A binder for this site faced a problem of mixed chemistry. The surface, on an archaeal CBS domain-containing protein, was rich in acidic side chains, with hydrophobic residues lying among them on strands and helices. Covering the hydrophobic groups risked stripping water from neighbouring charges without offering a partner in return.

Target sequence: MNLYASHHYSDYMDDVKVSDLILTDEHDVVDMEDSISNAASKLLSLGRGILIVLGDDNKVKGIVTPNQVLAAVSGGGDPSSQTVGEHMDADVMEVDQHDKVDEIIELMNERKPHAVVAVDSDGKFSGYFSPNDYREALAHIEARPAIKRLAQHE

Starting nanobody (VHH): QVQLVESGGGLVQAGGSLRLSCTASGRVLGILVMAWFRQAPGKERDRVSAINWEDDTTWYHDSVKGRFTISRDNAKNTVYLQMNSLKPEDTAVYYCAAIIALDASGRRLRLYWGQGTQVTVSS

Predicted structure:
């Protein structure tokens, strides 16, 4: 592998912003008034990922994963009459599309949210930062010393 | 709605001290974390220090341990960075970052950044 190319890896990752990521997969959206039954159906159709819960203002209010559906069902209530808003997980961190990914990861060391979403200048939902995106970013951060040593052999 | 405003930067001789402040203003329903980053000319922006607002747990980059102290005033929504024994290598734009709650539940969070304040340490 060209050492010049390895040098480009390090520089590229340092400048990666949220807007540079593909944030259109591994999620679907639901309203707070949707039933837990509808949320379960959407999760099954999605196959992999989570639901982003939006309010009337298109702002993120929380997420729904299979755990939220299981919690609702285990409580003994009727899933068709229980709402997403009653059972959603609100532990979601919003980031700006222009925020740098490596700096988000470093701040997550201090407080790790259950999900990260991108928002636009009006604070409205624009994308989902998935666990795969997190793992890829973390791997690049942890590899930085080795990449720098390889680049120094130019 | 929420803005972070840094202050306290300036020019100082090596060995001197500065205290940076960053105040969160607007609709601040709860602060979870505040942190200081810095970006020296030609370098990437690096985390300098952080404080967990709930338990006062602090973190410091190795290059500033023993010289810099992060602290907070919860009543003023303000984080401080006391910078002592300053070196020319500390010259940078210092940025405040915060994870702040968007509602009273304290769970919906947003990452905010300040505009930065210049610190210049002369030889």
């Amino acid at each position: 592998m060209n050492l010049y190319a390895s040098h480009h890896y390090s520089d590229y990752m340092d400048d990666v912003k949220v807007s540079d990521l593909i944030l259109t997969d591994e999620h679907d959206v639901v309203d707070m008034e949707d039933s837990i039954s509808n949320a379960a159906s959407k999760l099954l159709s999605l196959g992999r990922g989570i639901l982003i819960v939006l309010g009337d203002d298109n702002k993120v209010k929380g997420i729904v994963t299979p755990n939220q559906v299981l919690a609702a069902v285990s409580g003994g209530g009727d899933p068709s009459s229980q709402t997403v808003g009653e059972h959603m997980d609100a532990d979601v961190m919003e980031v700006d599309q222009h925020d740098k990914v490596d700096e988000i990861i470093e701040l997550m060391n201090e407080r790790k949210p259950h999900a990260v979403v991108a928002v636009d200048s009006d604070g409205k939902f624009s994308g989902y930062f998935s666990p795969n995106d997190y793992r890829e970013a973390l791997a690049h951060i942890e590899a930085r010393p080795a990449i720098k040593r390889l680049a120094q052999h130019e | 709605q929420v803005q972070l405003v840094e202050s306290g930067g300036g020019l100082v001789q090596a060995g001197g001290s500065l205290r940076l402040s960053c105040t969160a203003s607007g609709r601040v329903l709860g602060i979870l974390v505040m942190a200081w980053f810095r970006q020296a000319p030609g370098k990437e922006r690096d985390r300098v220090s952080a404080i967990n607002w709930e338990d006062d747990t602090t973190w410091y980059h190795d290059s500033v341990k023993g010289r810099f102290t992060i602290s907070r005033d919860n009543a003023k929504n303000t984080v401080y960075l006391q910078m002592n024994s300053l070196k020319p290598e500390d010259t940078a734009v210092y940025y405040c970052a915060a994870i702040i709650a968007l509602d009273a539940s304290g769970r919906r969070l947003r990452l905010y950044w300040g505009q930065g304040t210049q610190v210049t340490v002369s030889s």

All structures and effects described here were computed by structure prediction, and binding was never measured. Residues were numbered sequentially along each chain, without an antibody numbering scheme. Every substitution was made in the binder, on the best design so far (the current lead).

## Variant 1: R107N

R107N, in CDR3, was predicted to be harmful. The arginine had rested against target A90, whereas with asparagine the complex could not be modelled with confidence. The shorter, neutral side chain may have lacked the reach or charge suited to this acidic surface. The starting design remained the current lead.

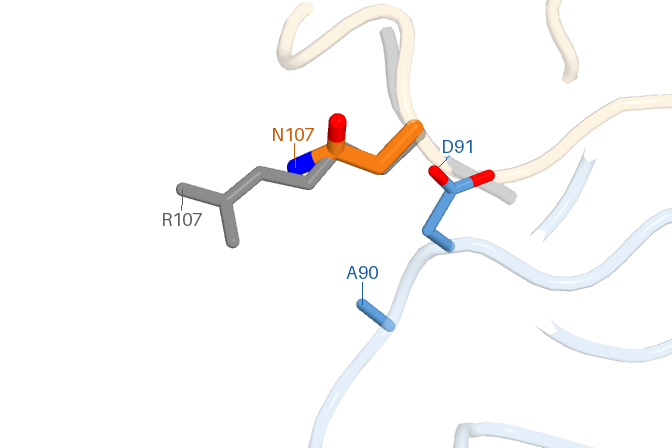
R107N near target A90 and D91, with the old side chain in gray, the new one in orange and target residues in blue. Only one of the repeated predictions is pictured each time, with dashes for its possible hydrogen bonds; a bond that most other predictions lack is treated as absent in the text.

## Variant 2: L32F

The CDR1 substitution L32F was predicted to be very helpful. Leucine had only grazed target R111, and phenylalanine did no more, so direct contacts did not explain the gain. This variant became the current lead.

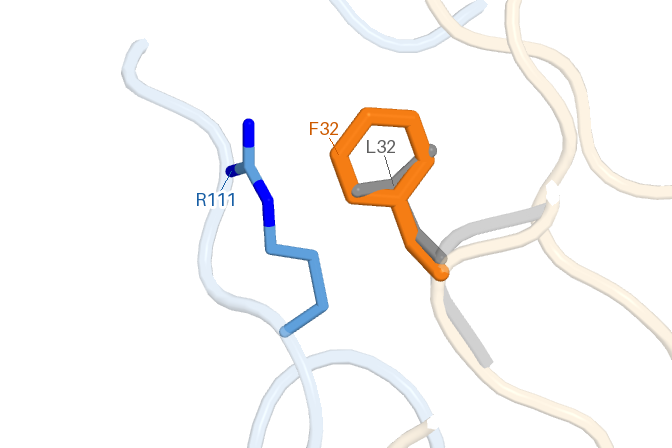
L32F beside target R111.

## Variant 3: R108V

R108V, in CDR3, was predicted to be severely harmful. The arginine had formed a salt bridge with target E94 and hydrogen-bonded to the backbone of target V60. It also lay against target A90, to which its main chain was hydrogen-bonded, and against target K61 despite their like charges. Valine made no steady contact and the nanobody adopted a different pose, suggesting that the arginine had anchored the loop. The substitution was dropped.

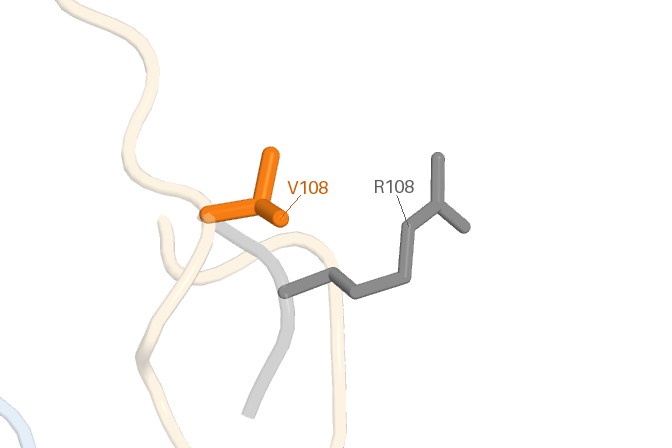
R108V, with the old binder laid onto the new pose and no target residue close enough to be drawn.

## Variant 4: A35I

A strongly harmful effect was predicted for A35I, in CDR1. Alanine had made only marginal contact with target L107, and isoleucine yielded no reliable pose. The larger, branched side chain may have crowded the interface or the nanobody's own fold, and alanine was retained.

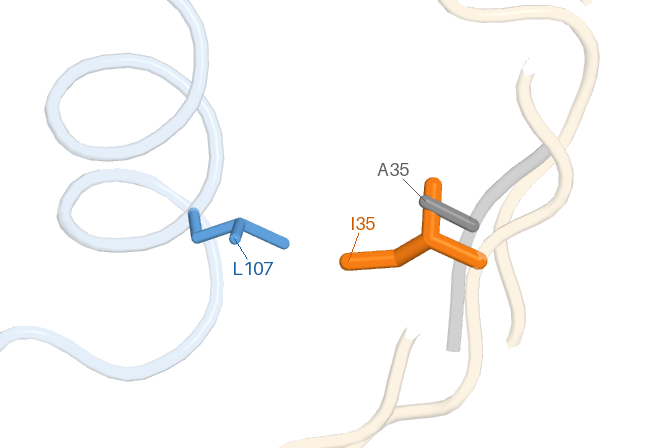
A35I near target L107.

## Variant 5: L109S

L109S, in CDR3, was predicted to be helpful. Serine preserved the main-chain hydrogen bonds to target strand residues V92 and E94 but gave up leucine's packing against target M93 and R111. Elsewhere, binder F32 and I99 now packed against target R111, and binder R47 gained a salt bridge to target E106, although binder R110 lost its bridge to target E94. Removing bulk may have let neighbouring residues settle around the target arginine. The current lead now carried L32F+L109S.

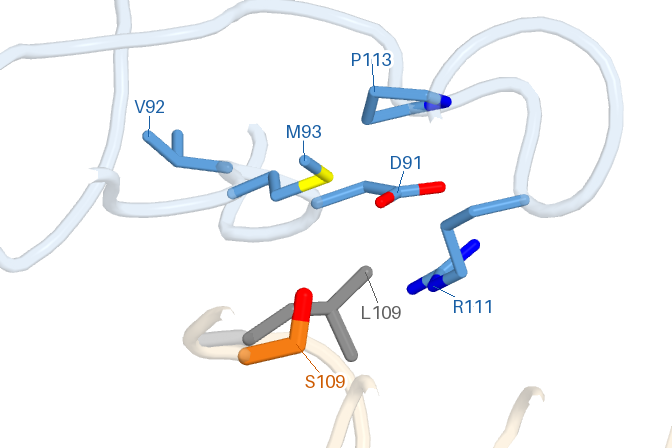
L109S with target D91, V92, M93, R111 and P113.

## Variant 6: R108L

R108L was predicted to be highly harmful. No trustworthy pose remained to compare with the arginine's network around target V60, K61, A90 and E94. Leucine, like valine, could supply neither a salt bridge nor a side-chain hydrogen bond, which probably explained both results. Arginine was kept.

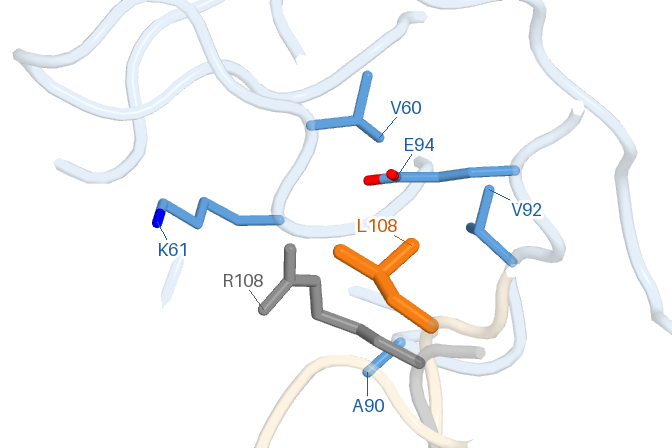
R108L, laid onto the earlier design's pose, with target V60, K61, A90, V92 and E94.

## Variant 7: S109N

For S109N, the predicted effect was markedly harmful. Asparagine kept the main-chain bonds to target V92 and E94 and added packing against target M93. The extra contact may have been costly because it pressed a larger polar amide against a hydrophobic side chain. The current lead was unchanged.

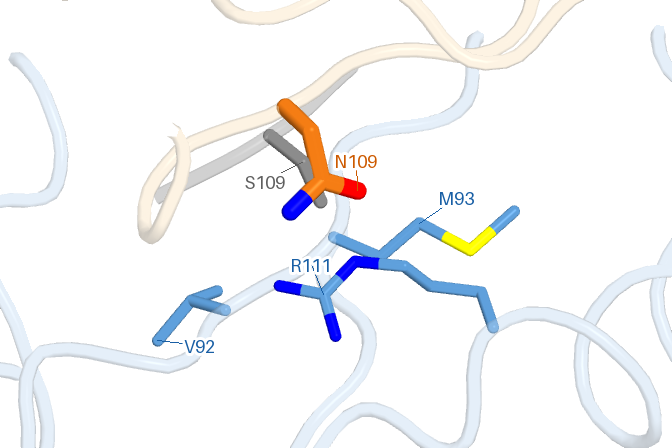
S109N with target V92, M93 and R111.

## Variant 8: I99M

I99M, in CDR3, was predicted to be very harmful. Methionine touched target M93, L107 and R111, just as isoleucine had, and binder L111 gained a contact with target M93. These contacts did not account for the loss, though a flexible, unbranched chain may have fitted less well. Isoleucine stayed.

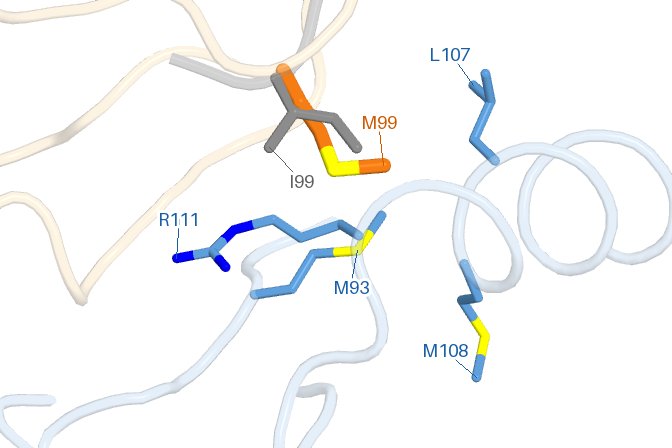
I99M with target M93, L107, M108 and R111.

## Variant 9: S109P

S109P was predicted to be severely harmful. Proline packed against target V92 and M93 and kept the main-chain bond to target E94, but lost the one to V92, consistent with its lack of an amide hydrogen. Binder R107 also lost a backbone hydrogen bond to target R111, and binder R108 no longer lay against target K61, suggesting a disturbed loop. Serine was retained.

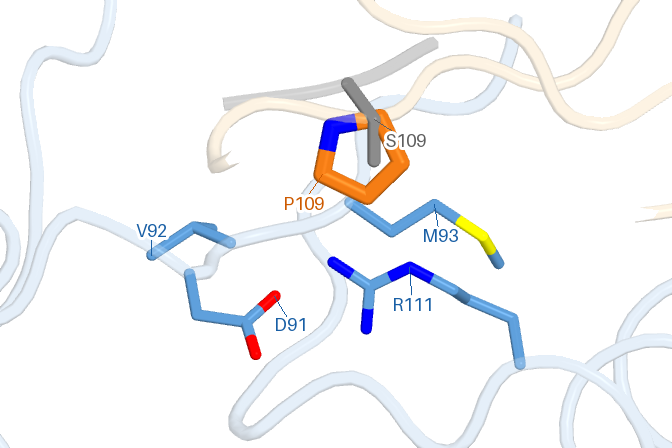
S109P with target D91, V92, M93 and R111.

## Variant 10: R107K

The substitution R107K was predicted to be harmless, with no clear benefit. Lysine kept the contact with target A90 and the backbone hydrogen bond to target R111, losing only the packing against target D91. Set beside the earlier asparagine result, this suggested that a long, basic side chain mattered more than arginine itself. It was not carried forward.

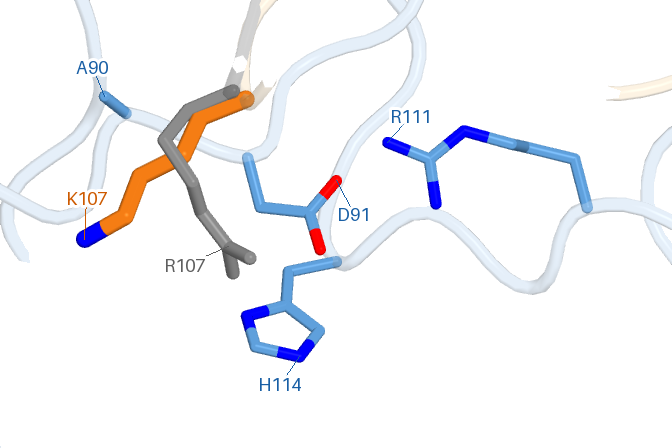
R107K with target A90, D91, R111 and H114.

## Variant 11: F32Y

F32Y was predicted to be neutral. Tyrosine lay against target R111 as phenylalanine had, and its added hydroxyl found no new partner on the target. The current lead kept phenylalanine.

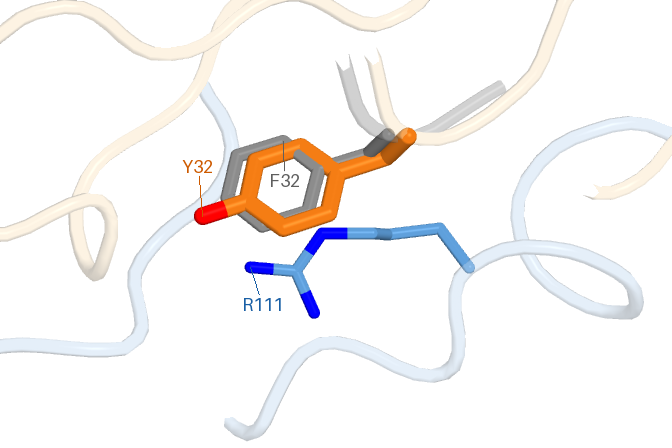
F32Y beside target R111.

## Variant 12: W59L

In CDR2, W59L was predicted to be harmless. Tryptophan had scarcely reached target E110, whereas leucine packed against it. A nonpolar contact with a glutamate, at a position that had hardly taken part in the interface, apparently added little, and the substitution was not adopted.

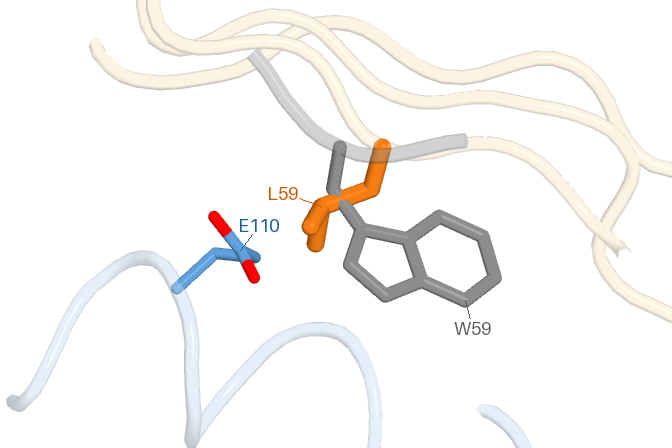
W59L beside target E110.

## Variant 13: F32P

The prediction for F32P was also neutral. Proline still packed against target R111, while binder G106 gained a backbone hydrogen bond to that residue and binder R110 recovered its salt bridge with target E94. An aromatic ring was therefore not required in this background, although the new bonds may have compensated for its removal. The current lead stood.

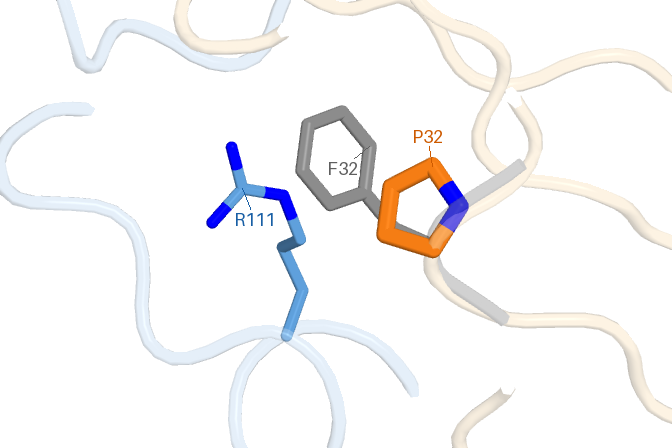
F32P beside target R111.

## Variant 14: S109A

S109A was predicted to be harmful. Alanine made the same main-chain bonds to target V92 and E94, so the contacts offered no explanation. Small size alone seemed insufficient, and the serine hydroxyl may have helped through solvation or loop conformation. Serine was kept.

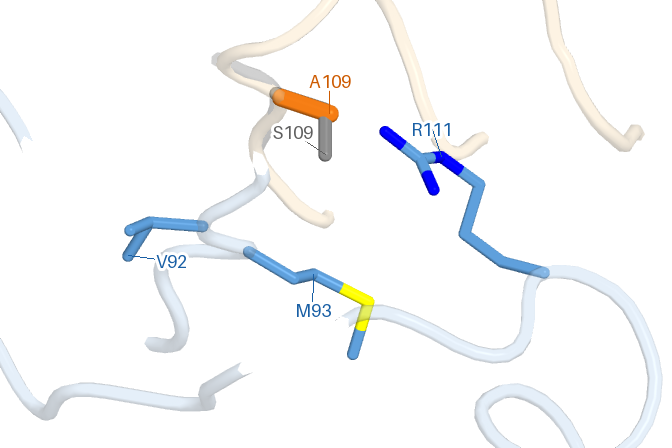
S109A with target V92, M93 and R111.

## Variant 15: I99L

A harmful effect was predicted for I99L. Leucine still reached target M93 and R111 but lost contact with target L107. Since methionine had kept that contact and fared worse still, isoleucine's β-branched shape seemed a better explanation than any single contact. The substitution was discarded.

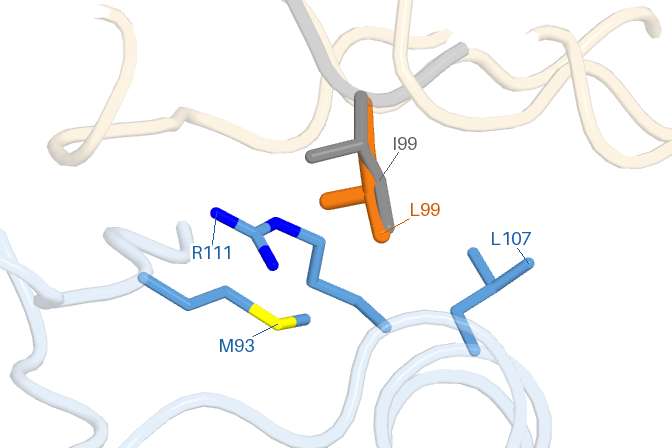
I99L with target M93, L107 and R111.

## Variant 16: S109F

S109F was predicted to be strongly harmful. Phenylalanine retained the main-chain bonds and added packing against target V92, M93, R111 and P113. However, binder V33 and R107 lost contacts with target R111, and binder R47 lost its salt bridge to target E106. The ring may have wedged its neighbours away from the target helix, and it was not carried forward.

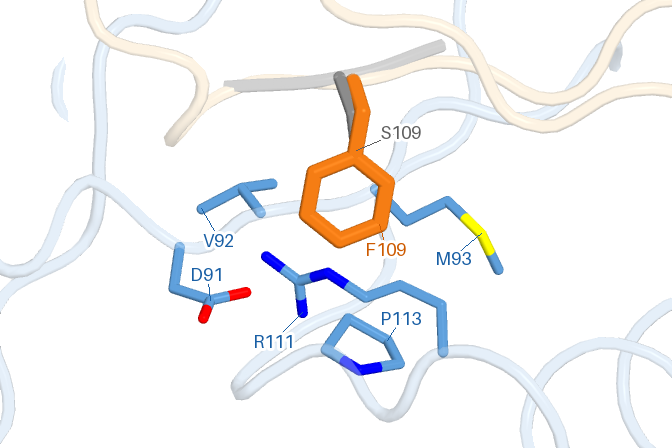
S109F with target D91, V92, M93, R111 and P113.

## The resulting design and the target's preferences

The best design was L32F+L109S, predicted to be far better than the start and modelled with a confident interface.

Final sequence: QVQLVESGGGLVQAGGSLRLSCTASGRVLGIFVMAWFRQAPGKERDRVSAINWEDDTTWYHDSVKGRFTISRDNAKNTVYLQMNSLKPEDTAVYYCAAIIALDASGRRSRLYWGQGTQVTVSS

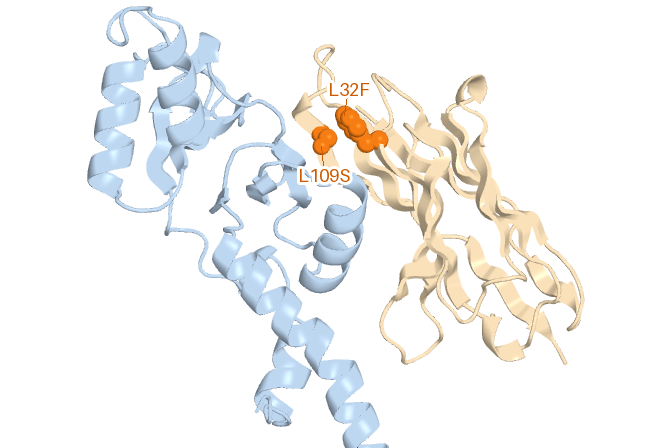
The whole final complex, with the target in pale blue, the binder in pale orange and the side chains of L32F+L109S as orange spheres.

The predictions favored a CDR3 that paired with the target strand, through main-chain bonds from binder S109 and L111 to target V92 and E94. Serine suited position 109 best, as alanine and every larger residue tried fared worse, even those that added contacts. Next to it, the models favored arginine at binder position 108, reaching target V60 and E94, and a long basic residue at 107. Isoleucine was preferred at binder position 99, against target M93, L107 and R111.

On the target helix, binder R45 and R47 paired with acidic E103, E106 and E110, while binder F37 and W113 supplied aromatic packing, although none of these was varied. Binder position 32 accepted phenylalanine, tyrosine or proline, and position 59 tolerated leucine. The predictions argued against aliphatic replacements for binder R108, asparagine at 107, isoleucine in place of the small A35, leucine or methionine at 99, and bulk or proline at 109.